The target is a retrotransposon gag domain-containing protein from malvids, and the sequence used here may be just one domain of it.

Target sequence: MKTVMRRRFIPSHYYKGLFQKLQTLTQGSKCVEDYYKEMEIAMIQADIEEDREATMTRFLNGLNRDIANVVELQHYVELNDMVHVAIKVEQQLKRKGSTQVGQNSGSSSSWKPNWSKKND

Starting binder, a 67-residue helical minibinder: SPLARERLAIIKERVPIAAEKGSKNRALFMEFLHTARYLHRKLKRGEPVSDAEFARLISQYEAVLNN

A model of the two together, with the target as the first chain:
């Protein structure tokens, strides 16, 4: 009952709150994938219309610094590629911070060749 | 257009519901979310969205809720 009433009634300051939420959205304690999902949802809710490059900049600016520092070293054509690299960087950093067997050099080689061969 | 506005409203209503329910199957939710973003962008730009395209979105939404 109350859920139906809330969906039917949307005050005007709710839309102001949506833009502010998107403007301040960051990764924080979320994993990269959940941050990405929340950003995409927030953009739909705030009715955002922007090009791909602007969205990639928004995503990058909200990433945690340690992840963003690695992700920004490459050039991306599509947001999906940037997100996948960010997820891999996050996984790599978490393995180094836990009980590691722990050496999976393979993960570092998977993203290293792409950007070093481009030489921009 | 009235149809485009109605479809935009449906997308904006269904996305948060699917996000809440979609924790069981992240792949199904991501497929729905990508379709929702694509159609939202087309509708905002005034590009045509067929009944079949929109029906696909609704089918994906229901798949999220049922899994």
């Amino acid at each position: 009952m109350k859920t139906v009433m809330r969906r039917r009634f949307i005050p005007s300051h709710y839309y102001k709150g949506l833009f502010q939420k998107l403007q301040t959205l960051t990764q924080g304690s979320k994993c990269v994938e959940d941050y990405y999902k929340e950003m995409e949802i927030a953009m739909i809710q705030a009715d955002i219309e922007e090009d791909r490059e602007a969205t990639m900049t928004r995503f990058l600016n909200g990433l945690n610094r340690d992840i963003a520092n690695v992700v920004e070293l490459q050039h991306y054509v599509e947001l999906n590629d940037m997100v996948h690299v960010a997820i891999k960087v996050e996984q790599q950093l978490k393995r180094k911070g836990s009980t590691q067997v722990g050496q999976n050099s393979g993960s570092s080689s998977s993203w290293k060749p792409n950007w070093s061969k481009k030489n921009d | 257009s009235p149809l485009a506005r109605e479809r935009l409203a449906i997308i904006k209503e269904r996305v948060p519901i699917a996000a809440e329910k979609g924790s069981k199957n992240r792949a199904l939710f991501m497929e729905f979310l990508h379709t929702a973003r694509y159609l939202h962008r087309k509708l905002k730009r005034g590009e045509p969205v067929s009944d079949a395209e929109f029906a696909r979105l609704i089918s994906q939404y229901e798949a999220v809720l049922n899994n």

The site centred on a target helix bearing charged E33, K37 and E40 alongside hydrophobic I41 and I44, followed by an acidic loop containing D47 and E49. The binder met it with its first two helices. All structures and effects described here came from computation, and none was tested experimentally. Each variant was built on the running best and compared with it. Residues belong to the binder unless marked as the target's.

## Variant 1: K44M

K44, on helix 2, packed against target D47 and formed a salt bridge with it. Its replacement by methionine was predicted to strengthen binding, and K44M was carried forward.

M44 kept the packing without the charge. K12 gained contact with target Q45 and H40 a hydrogen bond to the backbone of target I44, while P16 and R26 lost some contacts. The salt bridge was probably dispensable, as exposed ion pairs often are.

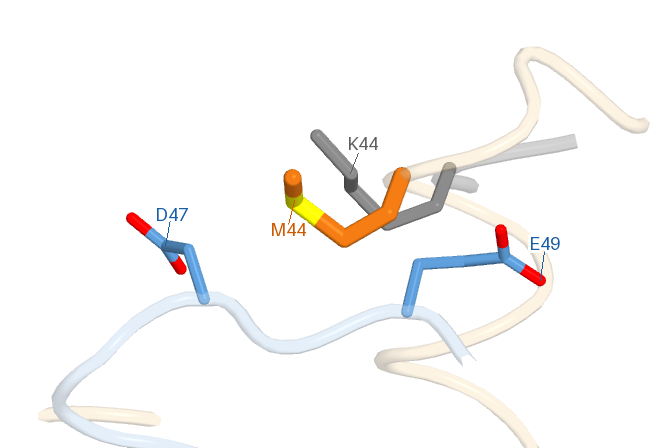
K44M beside target D47 and E49, with the old side chain in gray, the new one in orange and target residues in blue. Only one of the repeated predictions is pictured each time, with dashes for its possible hydrogen bonds; the text counts only contacts that most of the models share.

## Variant 2: E20R and K24R

E20, on helix 1, only grazed target K117, and K24, in the following loop, had no lasting contact. Making both arginine left predicted binding about the same, and the running best stood. Neither arginine engaged the target, which probably explains why even a charge reversal mattered so little.

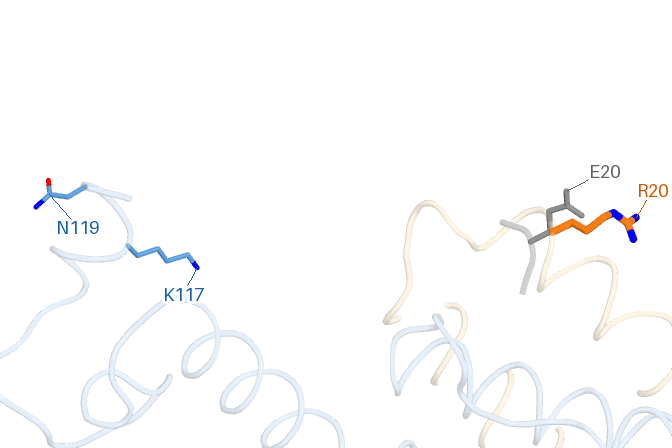
E20R with target K117 and N119.

## Variant 3: V15I and R37L

V15, on helix 1, rested on target I41 and I44. R37, on helix 2, lay against target E40, M43 and I44 and paired with the charge of E40. Together, V15I and R37L were predicted to diminish binding sharply, and they were dropped.

The variant could not be placed reliably on the target. Leucine cannot replace arginine's salt bridge, and isoleucine may have crowded a snug contact, but neither mutation was tested alone.

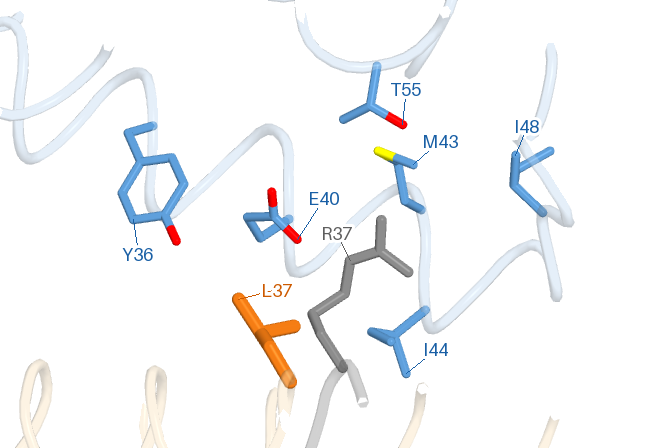
R37L among target Y36, E40, M43, I44, I48 and T55.

## Variant 4: P16A and E62D

P16, on helix 1, brushed target Q45, while E62, on helix 3, made no steady contact. The pair of mutations was predicted to boost binding and joined the running best.

A16 still only brushed Q45, and D62 stayed off the target. R26 lost its packing on target E33 and moved near target K37, so the contacts did not explain the gain. Alanine may have steadied the helix, which proline tends to disrupt, though its effect was not separated from that of E62D.

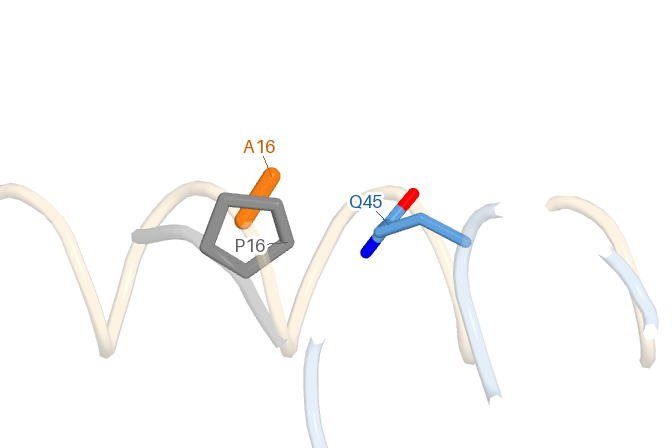
P16A near target Q45, with the old binder laid onto the new pose.

## Variant 5: P2E and Y38E

Neither P2, at the start of helix 1, nor Y38, on helix 2, touched the target consistently. With glutamate at both positions, binding was predicted to be essentially unchanged, and the variant was not kept.

E2 made no contact, but E38 formed a salt bridge with target R52. Losses elsewhere may have offset it: R41 came near the like charge of R52, H34 lost its hydrogen bond to target Y36, and R45 lost its salt bridge to target E49.

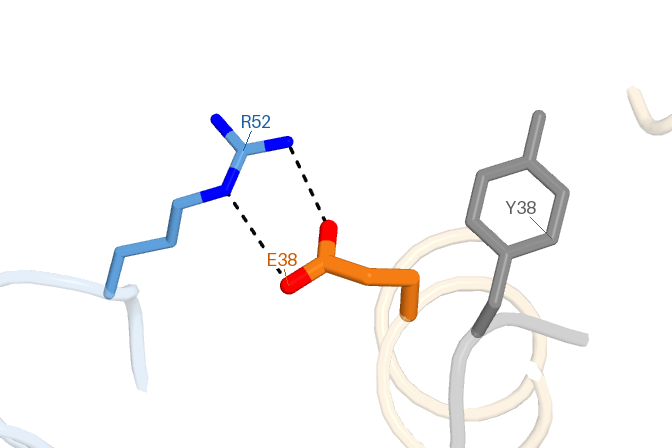
Y38E beside target R52.

## Variant 6: D51E

D51 sat on helix 3, clear of the target. Lengthening it to glutamate had no appreciable effect on predicted binding, so the running best stayed. E51 was equally uninvolved, and a conservative mutation outside the interface presumably had little to alter.

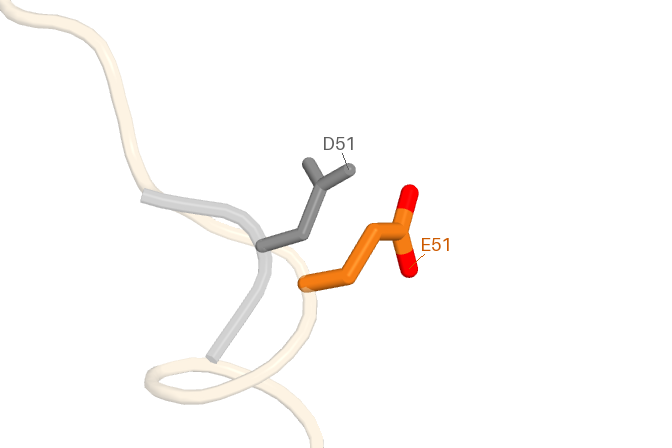
D51E, with no target residue close enough to be drawn.

## Variant 7: L8W, I11F and M44W

On helix 1, L8 had no steady target contact and I11 skimmed target I44. M44 packed on target D47 and E49. Placing aromatic residues at all three positions was predicted to weaken binding greatly, and the variant was discarded.

No dependable bound arrangement emerged. The large rings may have obstructed the interface or disturbed the packing of the binder's own helices, but no single mutation could be blamed.

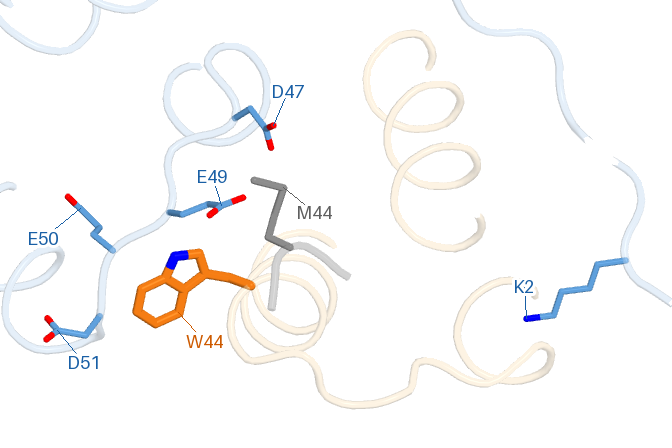
M44W with target K2, D47, E49, E50 and D51.

## Variant 8: K12S

K12, on helix 1, hydrogen-bonded to target Y15 and, through its backbone, to target Q45. It also packed on target Q45 and D47 and formed a salt bridge with D47. Serine here was predicted to diminish binding severely, so lysine stayed.

This mutation alone left the binder's placement uncertain. Serine is short and neutral, and probably could not reproduce the reach, packing and charge that anchored helix 1.

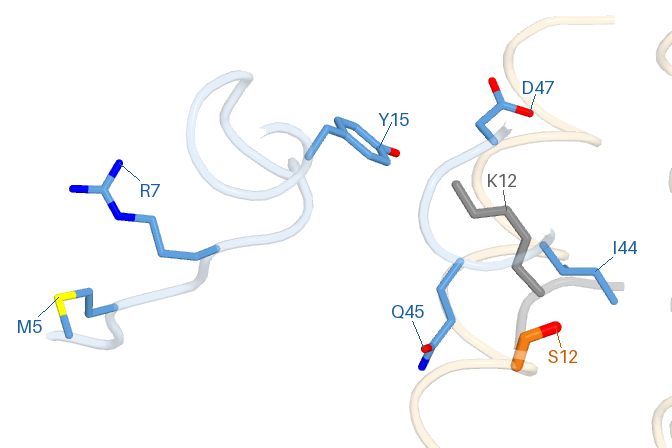
K12S with target M5, R7, Y15, I44, Q45 and D47.

## Variant 9: M30Y and M44D

Both methionines were on helix 2, M30 against target Y36 and K37, and M44 against target D47 and E49. A large drop in binding was predicted for M30Y with M44D, and neither was kept.

The complex could not be modelled with confidence. Aspartate would face a repelling acidic loop, and a rigid tyrosine might not fit where flexible methionine did. Either or both could have been responsible.

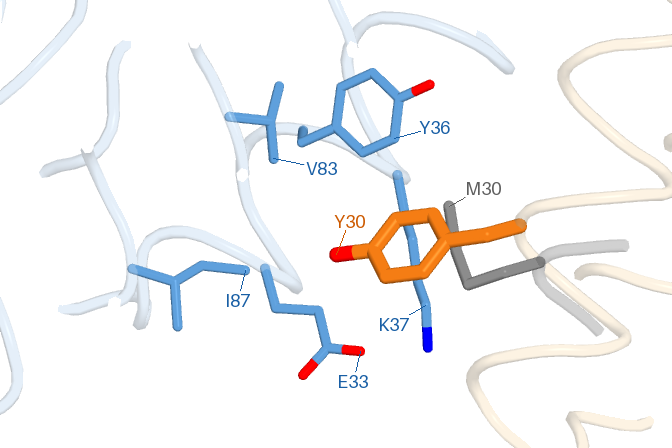
M30Y among target E33, Y36, K37, V83 and I87.

## Variant 10: L8D and I11S

L8 lacked a steady target contact, and I11 only just reached target I44. Exchanging these hydrophobic residues for aspartate and serine was predicted to weaken binding drastically, leaving the running best in place.

Again there was no trustworthy pose. Such slight target contacts could not explain the loss. As with the aromatic mutations in variant 7, the binder's own helix packing may have suffered.

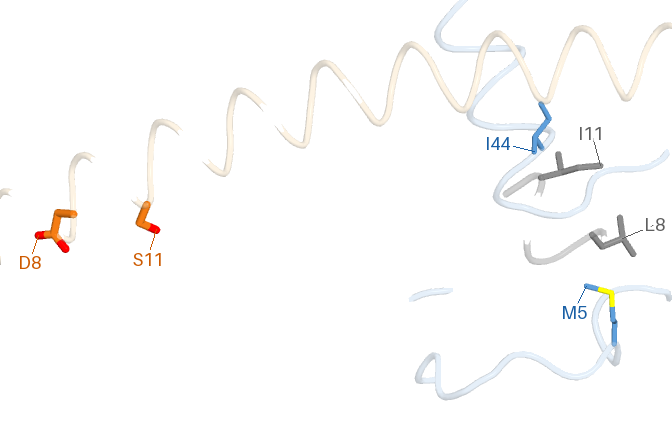
I11S and L8D near target M5 and I44, with the variant laid onto the earlier design's pose.

## Variant 11: I17E, R26S and Y38E

I17, on helix 1, and Y38 had no regular target contacts. R26, early in helix 2, formed a salt bridge with target E33 but also sat near the positive target K37. The three mutations together were predicted to strengthen binding, and all were carried forward.

S26 hydrogen-bonded to both target E33 and K37, E38 paired with target R52, and E17 made no contact. M30 gained packing on target E33 and I87, although H34 lost its bond to target Y36. A small neutral hydroxyl plausibly suited the mixed charges better than arginine. Y38E had brought no net gain in variant 5, so the benefit may have depended on the combination.

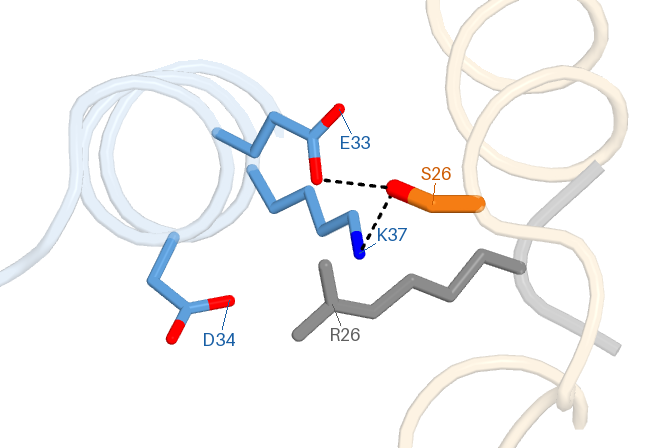
R26S beside target E33, D34 and K37.

## Variant 12: E38Y and L65I

E38 held the salt bridge to target R52, while L65, on helix 3, was off the interface. Restoring tyrosine at 38 together with L65I was predicted to diminish binding, and the running best was retained.

Neither new residue contacted the target steadily, and M30 lost its packing on target I87. The missing salt bridge was the likeliest cause, although L65I could have contributed.

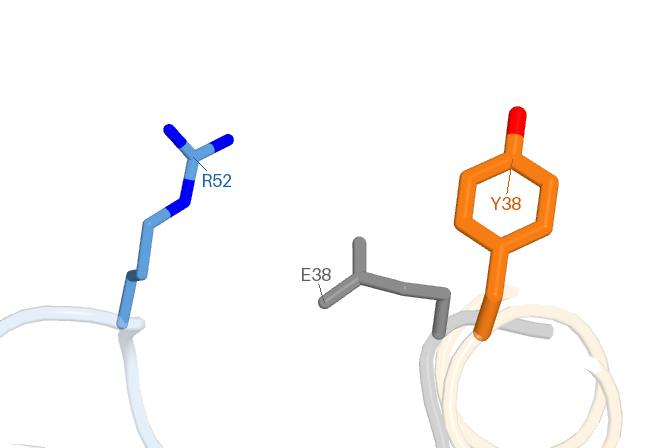
E38Y beside target R52.

## Variant 13: K12H, V15L and R45H

K12 engaged target Y15, Q45 and D47, and V15 packed on target I41 and I44. R45, on helix 2, lightly touched target E50 and D51. This variant was predicted to weaken binding and was set aside.

The binder shifted. H12 packed on target Y14, Y15 and Q45 and hydrogen-bonded to Y14, but had no salt bridge to D47. L15 added contact with target Q45, and H45 hydrogen-bonded to target E49. Meanwhile M30 came away from target E33, K37 and I87. The new contacts apparently did not make up for those surrendered.

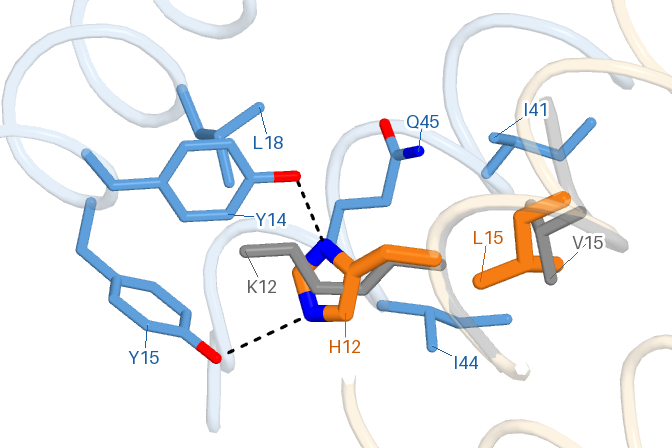
K12H and V15L with target Y14, Y15, L18, I41, I44 and Q45, with the old binder laid onto the new pose.

## Variant 14: M30L and E38Y

M30 lay against target E33, Y36, K37 and I87, and E38 paired with target R52. Predicted binding weakened greatly with M30L and E38Y, so both were dropped.

L30 kept the other contacts but no longer reached target I87. Y38 made no steady contact, and S26 lost its hydrogen bond to target K37. The fall exceeded that in variant 12, which also carried E38Y, suggesting that methionine's long, unbranched side chain fitted better than leucine's.

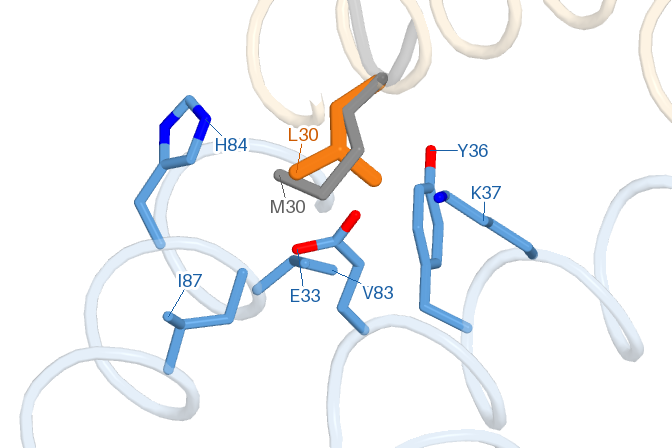
M30L among target E33, Y36, K37, V83, H84 and I87.

## Variant 15: E38D

This mutation shortened E38, the partner of target R52, by one methylene while keeping its charge. It was predicted to diminish binding, and glutamate remained.

D38 made no steady target contact. With no other mutation involved, the result suggested that in this background the acid needed glutamate's length to reach the arginine.

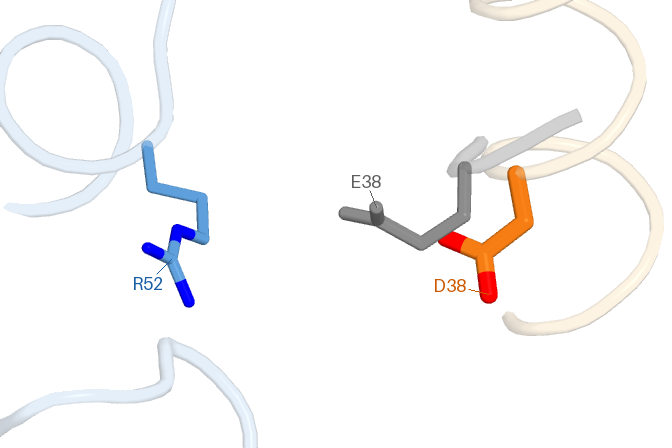
E38D beside target R52.

## Variant 16: E20A, K21A and M44R

E20 and K21, on helix 1, had no persistent contacts, and M44 packed on target D47. The variant was predicted neither to boost nor to diminish binding appreciably, and it was not adopted.

The alanines stayed off the target. R44 packed on target D47 and E49 and formed a salt bridge with E49, while R37 gained a hydrogen bond to target T55. As in variant 1, an ion pair at position 44 seemed to offer no advantage over methionine's packing.

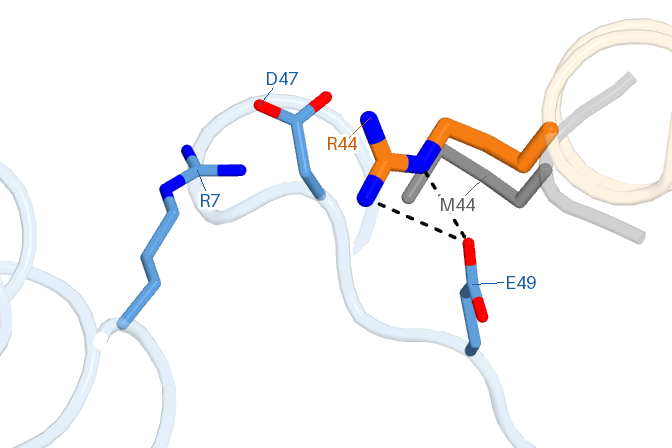
M44R with target R7, D47 and E49.

## Variant 17: L33R and R41M

L33, in the middle of helix 2, packed on target K37, E40 and I41. R41 hydrogen-bonded to the backbone of target E50 and lay near the like charge of target R52. The two mutations were predicted to weaken binding substantially and were discarded.

The binder moved, with R33 forming salt bridges to target E40 and E49, and M41 packing on target E49, E50 and D51. K12 lost its hydrogen bonds to target Y15 and Q45. The new ion pairs probably came at the cost of nonpolar packing and the helix 1 anchor, though the mutations' separate shares were unknown.

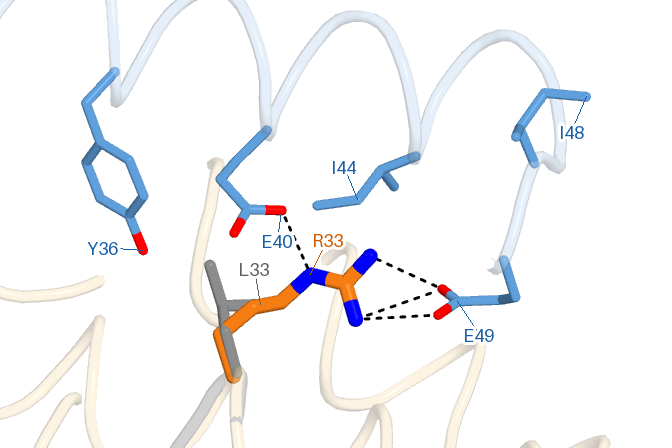
L33R with target Y36, E40, I44, I48 and E49, with the old binder laid onto the new pose.

## Variant 18: L33Q and R45Q

L33 rested on target K37, E40 and I41, whereas R45 only skirted target E50 and D51. Glutamine at both positions was predicted to diminish binding steeply, and the running best held.

Q33 packed only on target E40, and Q45 scarcely touched target E49. Hydrogen bonds from K12 to target Y15 and from S26 to target K37 also disappeared. Both polar replacements for L33 had lost contact with target K37 and I41, suggesting a need for a hydrophobic side chain, although neither was tested alone.

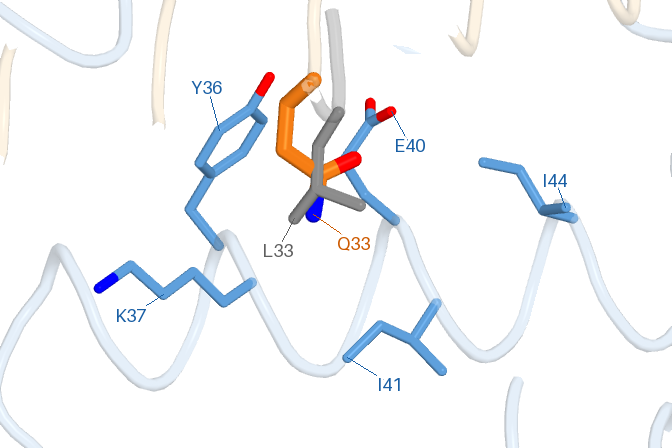
L33Q among target Y36, K37, E40, I41 and I44.

## Variant 19: A36L

A36, on helix 2, made only glancing contact with target I44. Enlarging it to leucine was predicted to weaken binding by a wide margin, so alanine was kept.

L36 did pack on target I44, but K12 and H40 lost their hydrogen bonds to the backbones of target Q45 and I44, respectively. The extra bulk probably acted as a wedge, holding its neighbours away from their partners.

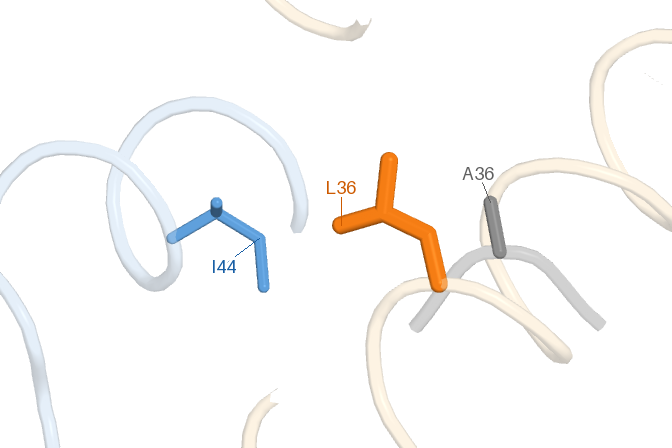
A36L beside target I44.

## What the target wants from a binder

The overall best was variant 11, which differed from the start by P16A, I17E, R26S, Y38E, K44M and E62D. It was predicted to bind far more strongly than the starting design, with a confidently modelled interface.

Final sequence: SPLARERLAIIKERVAEAAEKGSKNSALFMEFLHTARELHRKLMRGEPVSDAEFARLISQYDAVLNN

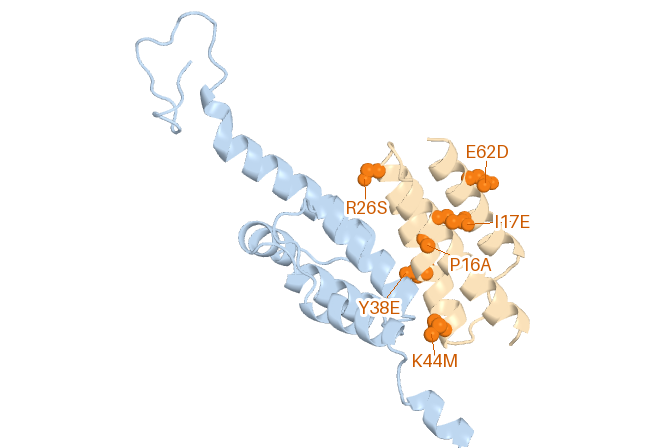
The final complex, with the target in pale blue, the binder in pale orange and side chains that differ from the start as orange spheres.

The predictions favored a closely fitted nonpolar centre, with V15 and L33 on the target's I41 and I44 patch, F29 against target K37, and a flexible M30 reaching target I87. Around it they favored long charged side chains with specific partners: K12 for target D47, R37 for target E40 and E38 for target R52. Single mutations supported this at positions 12 and 38, while the evidence for 15, 30, 33 and 37 came from combinations. H34, H40 and R41 also supplied hydrogen bonds, to target E78, D47 and the E50 backbone, respectively.

At the edges, the preferred design had a small polar S26 between target E33 and K37, methionine at 44 against target D47, and alanine in place of proline at 16. The predictions argued against shortening K12 or E38, adding bulk at A36, making L33 polar, placing an acid beside the acidic loop at 44, or radically changing L8 and I11. Added contacts were not enough when they displaced existing ones, and mutations at peripheral positions such as 20, 24 and 51 made little predicted difference.